The binder covers a patch of cytochrome c from Dyadobacter luteus made of a short helical stretch, neighbouring loops and a little strand. The surface is rich in methionine, with an exposed tyrosine and acidic side chains along one edge. Against it lie the two helices of a 68-residue minibinder. Every structure and outcome here is a computer prediction, and nothing has been measured.

Target sequence: MKSIILLVVAASTGLAALQSGDNDELAKSISRGRALYQTNCISCHMPEGEGMEAVYPPLAGSDFVQEDSTDKVIRVVKFGVQGEIVVNGQVYNGMMPELGLDSVQVADVINFIKNSWGNESEIKYTTPAMVVKVTK

Starting binder: DDDDDEEKEAIFNQLVDIAAEEHLALMQEIKELKKKNPDKKEEIIKLGREAAKEHFERMEAIFEFRNQ

## Trial 1: Asp4

The first edit changes the binder's aspartate 4 to threonine, at the beginning of helix 1, where it makes no lasting contact with the target. Predicted binding is about the same. Threonine is also out of reach, and the starting design stays.

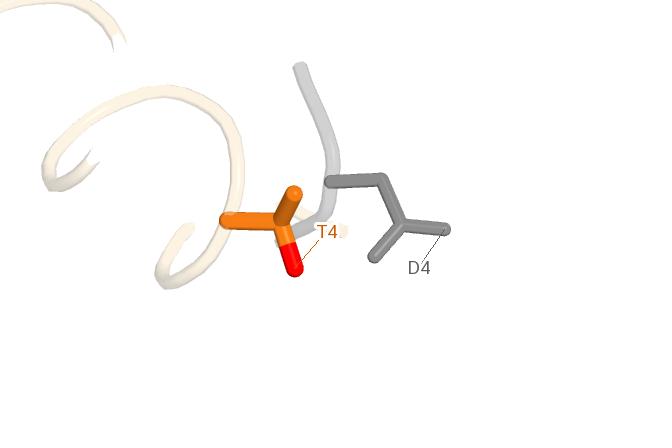
Aspartate 4 to threonine, with the old side chain gray and the new one orange; target residues, blue in these close-ups, are too distant to appear. In every panel, a dashed line is a polar contact in that particular model; the text counts only contacts that most of the models share.

## Trial 2: Lys53

On helix 2, the binder's Lys53 rests against the target's Met95. Changing lysine 53 to isoleucine makes little difference to predicted binding, and the edit is set aside. Isoleucine meets the same methionine, suggesting that this contact needs only a stretch of hydrocarbon.

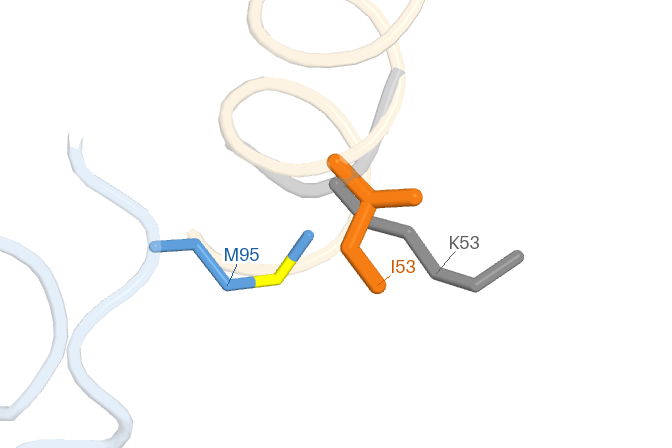
Lysine 53 to isoleucine, beside the target's Met95.

## Trial 3: Lys31

This edit takes lysine 31 to histidine, replacing a helix 1 residue that forms a salt bridge with the target's Glu50. The design is far less likely to bind, by the model, so lysine stays. The model cannot place this binder reliably, which leaves any explanation tentative, but histidine is shorter and mostly uncharged, and may suit this acidic edge poorly.

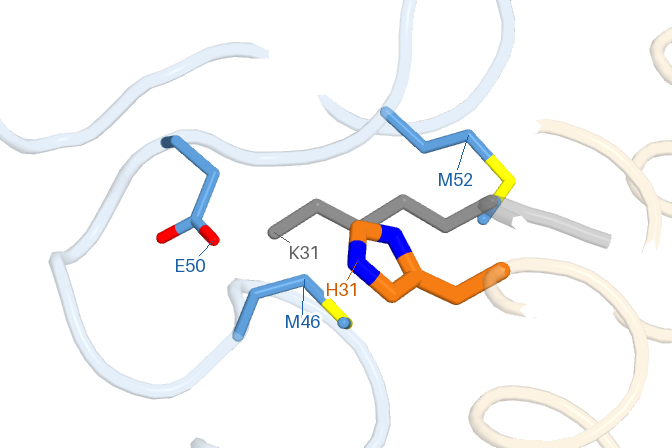
Lysine 31 to histidine, with the target's Met46, Glu50 and Met52.

## Trial 4: Met27

The binder's Met27, in helix 1, lies against the target's Met52 and Tyr56. With methionine 27 changed to glycine, the design is predicted to bind more weakly and is dropped. Glycine only grazes the target's Met46 and Met52. The binder's Leu24 picks up target Met46 and Pro47, but that apparently cannot replace the lost hydrophobic bulk, and glycine may also loosen the helix.

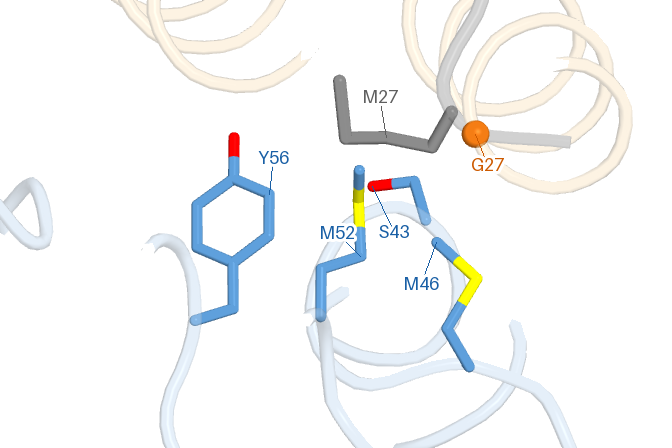
Methionine 27 to glycine, among the target's Ser43, Met46, Met52 and Tyr56.

## Trial 5: Leu24

A turn earlier, the binder's Leu24 touches the target's Ile42 and Ser43. Changing leucine 24 to asparagine makes the design less likely to bind, by the model, and leucine remains. Asparagine keeps only Ser43, and its polar amide is probably a poor substitute for a greasy side chain here.

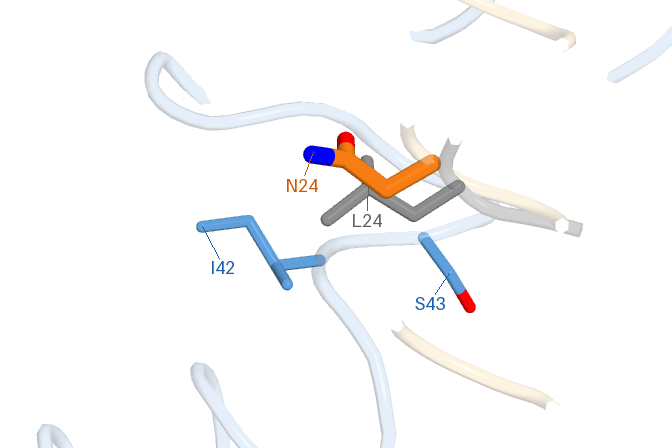
Leucine 24 to asparagine, next to the target's Ile42 and Ser43.

## Trial 6: Ala52

Next comes alanine 52 to methionine, at a helix 2 position that touches the target's Tyr56. The design is predicted to bind much more tightly and becomes the best design so far. The new methionine keeps Tyr56 and also reaches the target's Val55. Its long, flexible side chain probably fills hydrophobic space that alanine leaves empty.

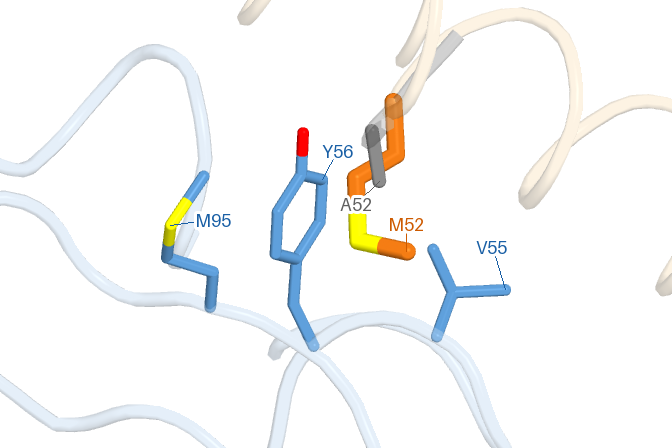
Alanine 52 to methionine, with the target's Val55, Tyr56 and Met95.

## Trial 7: Arg49

The binder's Arg49, on helix 2, hydrogen bonds to the backbone of the target's Ala54. Changing arginine 49 to serine gives a design predicted to bind more weakly than the best design so far, so arginine stays. Serine merely brushes the target's Val55 and seems too short to engage this loop.

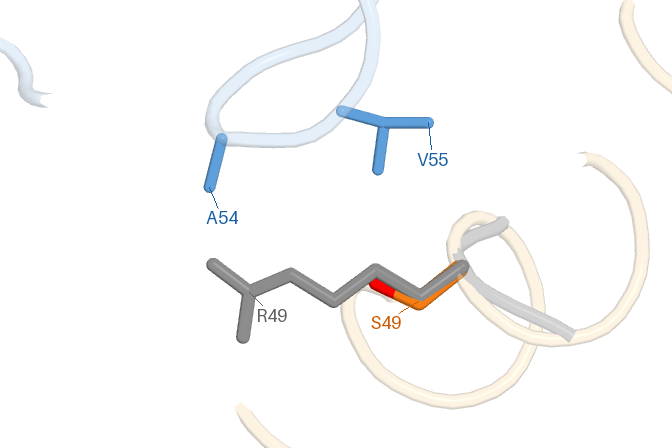
Arginine 49 to serine, near the target's Ala54 and Val55.

## Trial 8: Val16

Here the edit is valine 16 to histidine, at a helix 1 position with no persistent target contact. By the model, the design is more likely to bind, and it becomes the best design so far, carrying both His16 and Met52.

Histidine reaches the target's Thr39, plausibly extending the interface. Farther away, the binder's Met52 and Lys53 settle against target Met95, and its Phe56 meets target Gln82, so a small shift in seating may contribute too.

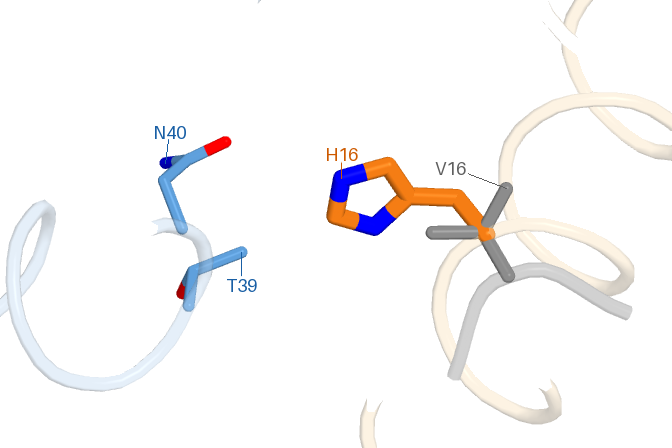
Valine 16 to histidine, beside the target's Thr39 and Asn40.

## Trial 9: Arg49

In the best design so far, Arg49 only skims the target's Ala54 and Val55. Changing arginine 49 to lysine leaves predicted binding about level, and arginine is retained. Lysine lies against Ala54. Taken with the serine result, this suggests that a long, basic side chain matters more than arginine's particular hydrogen bond.

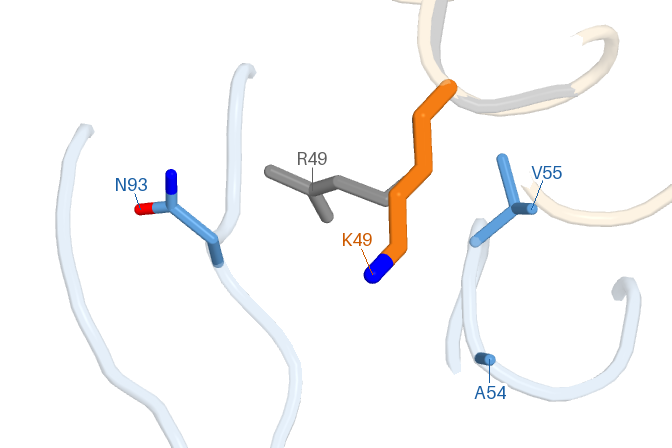
Arginine 49 to lysine, with the target's Ala54, Val55 and Asn93.

## Trial 10: Asn13

The binder's Asn13 sits on helix 1, clear of the target. With asparagine 13 changed to lysine, the design is about as likely to bind, by the model, and is not taken forward. Lysine finds no partner either. The binder's His16 loses target Thr39 at no evident cost, a reason not to credit that contact alone for histidine's benefit.

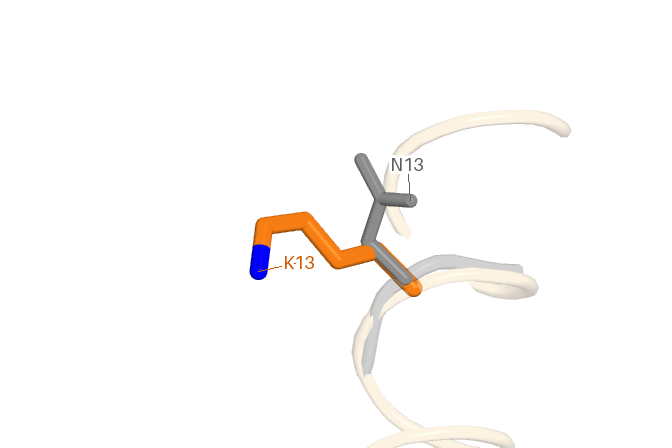
Asparagine 13 to lysine, with no target residue near enough to draw.

## Trial 11: Leu24

This trial changes leucine 24 to phenylalanine, where leucine contacts the target's Ile42 and Ser43. Predicted binding holds steady, and leucine stays. The ring keeps Ser43 and trades Ile42 for the target's Met46 and Pro47, while the binder's Gln28 also meets Met46. One hydrophobic contact seems to stand in for another.

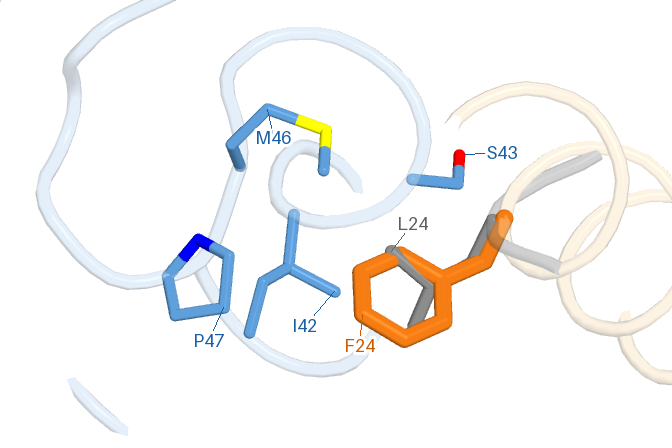
Leucine 24 to phenylalanine, with the target's Ile42, Ser43, Met46 and Pro47.

## Trial 12: Ala20

The binder's Ala20, in helix 1, lightly touches the target's Ser43. Changing alanine 20 to phenylalanine yields a design predicted to bind far more weakly, and it is discarded. The ring presses against the target's Thr39 and Ser43. Added contact need not help: the helices probably run too close here for such a bulky group.

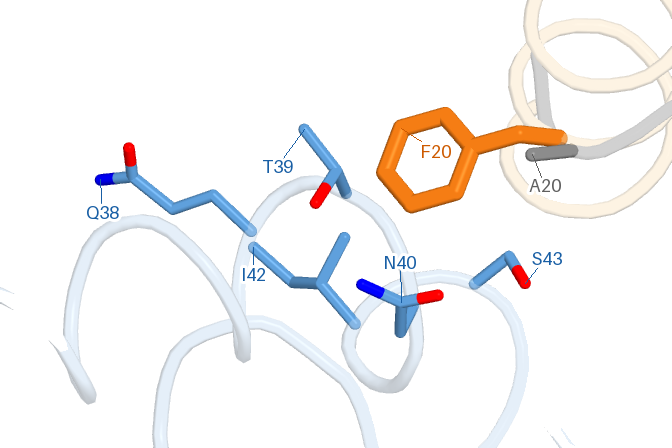
Alanine 20 to phenylalanine, facing the target's Gln38, Thr39, Asn40, Ile42 and Ser43.

## Trial 13: Arg66

Near the end of helix 2, the binder's Arg66 just reaches the target's Gly100. The edit, arginine 66 to asparagine, makes the design less likely to bind, by the model, and is not kept. Asparagine makes no lasting contact, though losing so faint a touch hardly explains the result.

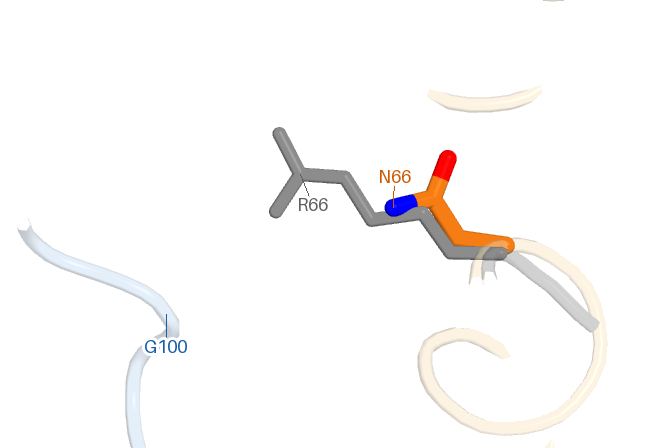
Arginine 66 to asparagine, near the target's Gly100.

## Trial 14: Lys53

The binder's Lys53, lying against target Met95, is edited again: lysine 53 to glutamine. The model sees essentially no change in binding, so lysine stays. Glutamine holds the same contact, as isoleucine does, suggesting that charge matters little here.

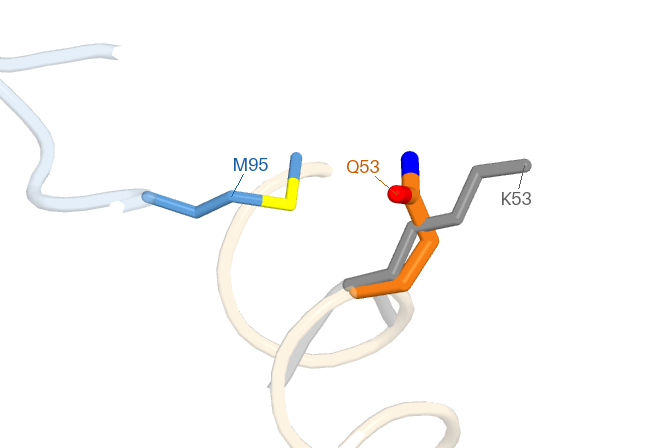
Lysine 53 to glutamine, beside the target's Met95.

## Trial 15: Ala20

This edit turns alanine 20 to serine, at the spot that grazes the target's Ser43. The design is predicted to bind about as tightly, and alanine remains. Serine brushes the target's Thr39 and Ser43, and is presumably small enough for the gap.

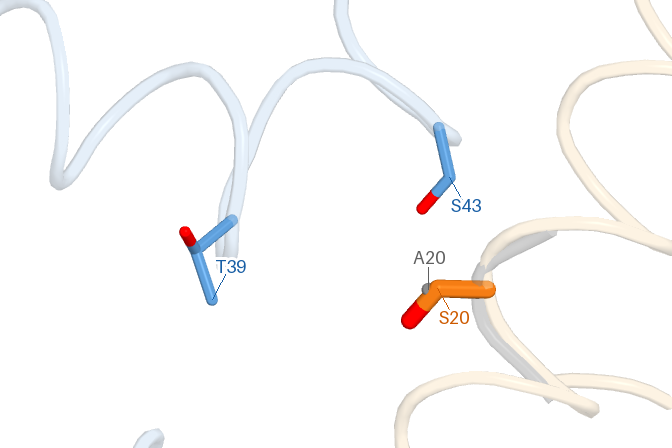
Alanine 20 to serine, with the target's Thr39 and Ser43.

## Trial 16: Lys34

The binder's Lys34, late in helix 1, forms a salt bridge with the target's Glu53. Changing lysine 34 to glutamate reverses its charge. Predicted binding hardly moves, and the edit is left behind.

Like charges now sit close together, and the binder's Lys31 gives up target Glu50. Lys31 instead hydrogen bonds to the backbone of target Gly51 and, with binder Leu24, contacts target Met46, which may compensate. So a lost salt bridge alone probably does not explain the histidine result at position 31.

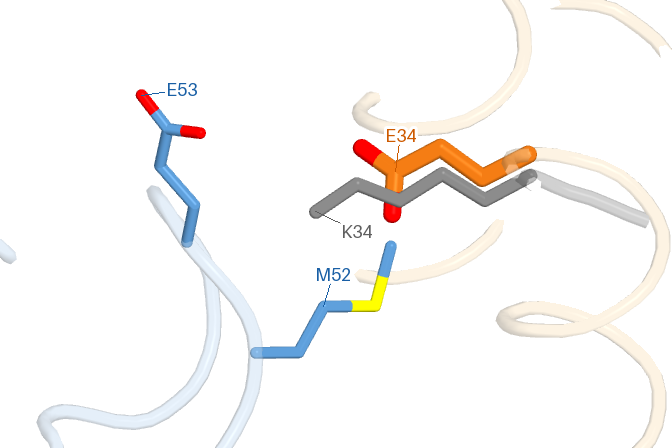
Lysine 34 to glutamate, near the target's Met52 and Glu53.

## Trial 17: Leu24

Now the edit is leucine 24 to tyrosine, again beside the target's Ile42 and Ser43. By the model, the design is neither more nor less likely to bind, and leucine is kept. Like phenylalanine, tyrosine meets the target's Ser43, Met46 and Pro47, while the binder's Ile30 loses target Met52. The position appears to accept varied large, mostly nonpolar side chains.

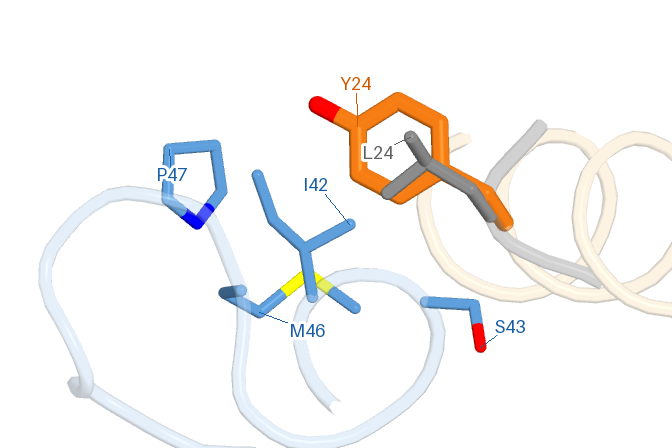
Leucine 24 to tyrosine, with the target's Ile42, Ser43, Met46 and Pro47.

## Trial 18: Ala20

Changing alanine 20 to lysine replaces the methyl group that skims the target's Ser43. The design is predicted to bind more weakly, so alanine stays. Lysine lies against the target's Thr39 and hydrogen bonds to its backbone, but binder His16 loses Thr39 and binder Met27 loses target Met46. As with phenylalanine, crowding is the likely cause.

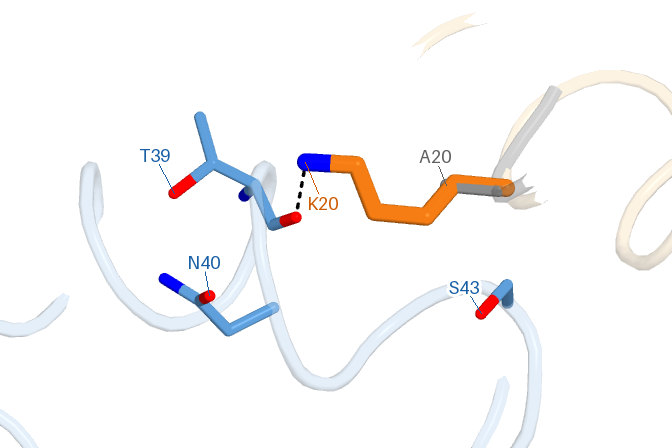
Alanine 20 to lysine, facing the target's Thr39, Asn40 and Ser43.

## Trial 19: Lys34

This edit takes lysine 34 to methionine, replacing a partner of the target's Glu53. Predicted binding is much the same, and lysine remains. Methionine just touches the target's Met52. The binder's Leu24 and Lys31 gain target Met46, while Leu24 loses target Ile42. The salt bridge at position 34 again looks dispensable.

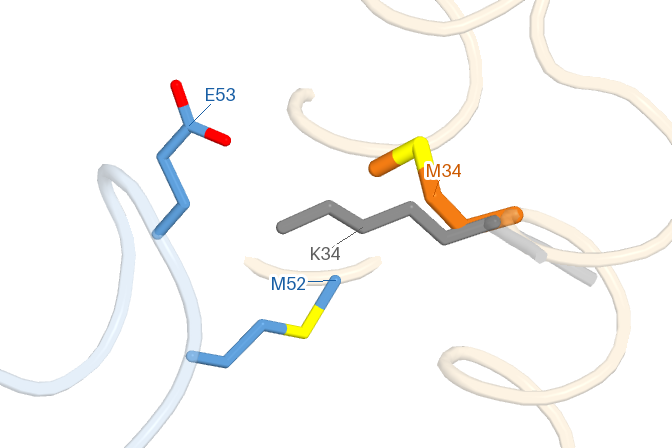
Lysine 34 to methionine, near the target's Met52 and Glu53.

## What this target wants

The best design overall carries alanine 52 to methionine and valine 16 to histidine. It has a confidently modelled interface and is predicted to bind much more tightly than the start.

Final binder: DDDDDEEKEAIFNQLHDIAAEEHLALMQEIKELKKKNPDKKEEIIKLGREAMKEHFERMEAIFEFRNQ

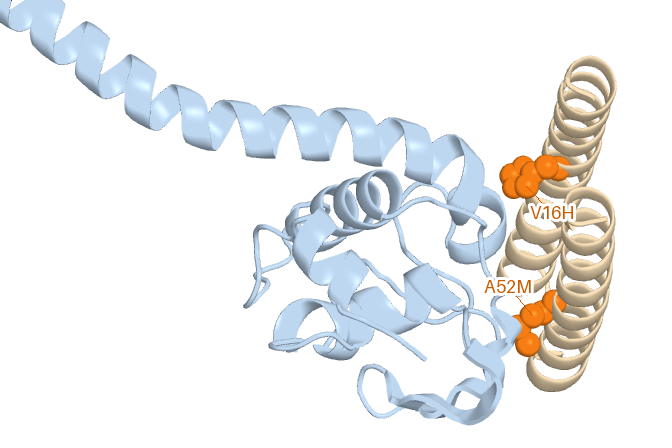
The final complex, with the target pale blue, the binder pale orange and the changed side chains as orange spheres.

The predictions favor a hydrophobic centre around the target's Tyr56 and methionines. Binder Met52 covers target Val55, Tyr56 and Met95, while binder Met27 covers target Met46, Met52 and Tyr56. Binder position 24 does equally well with leucine or an aromatic ring. Also in the interface, though untested, are binder His23, hydrogen bonded to target Tyr56, and binder Phe56, Met59 and Phe63, along the target's stretch from Met95 to Leu99.

Around that centre, the model prefers a binder with histidine rather than valine at 16, alanine or serine at 20, lysine at 31, arginine or lysine at 49, and arginine at 66. Positions 34 and 53 tolerate the substitutions tried, as do the outlying 4 and 13.

The predictions argue against large side chains at binder position 20, glycine at 27, histidine at 31, and short polar replacements at 24, 49 and 66. They favor added bulk where there seems to be hydrophobic space to fill, and small residues where the helices already meet.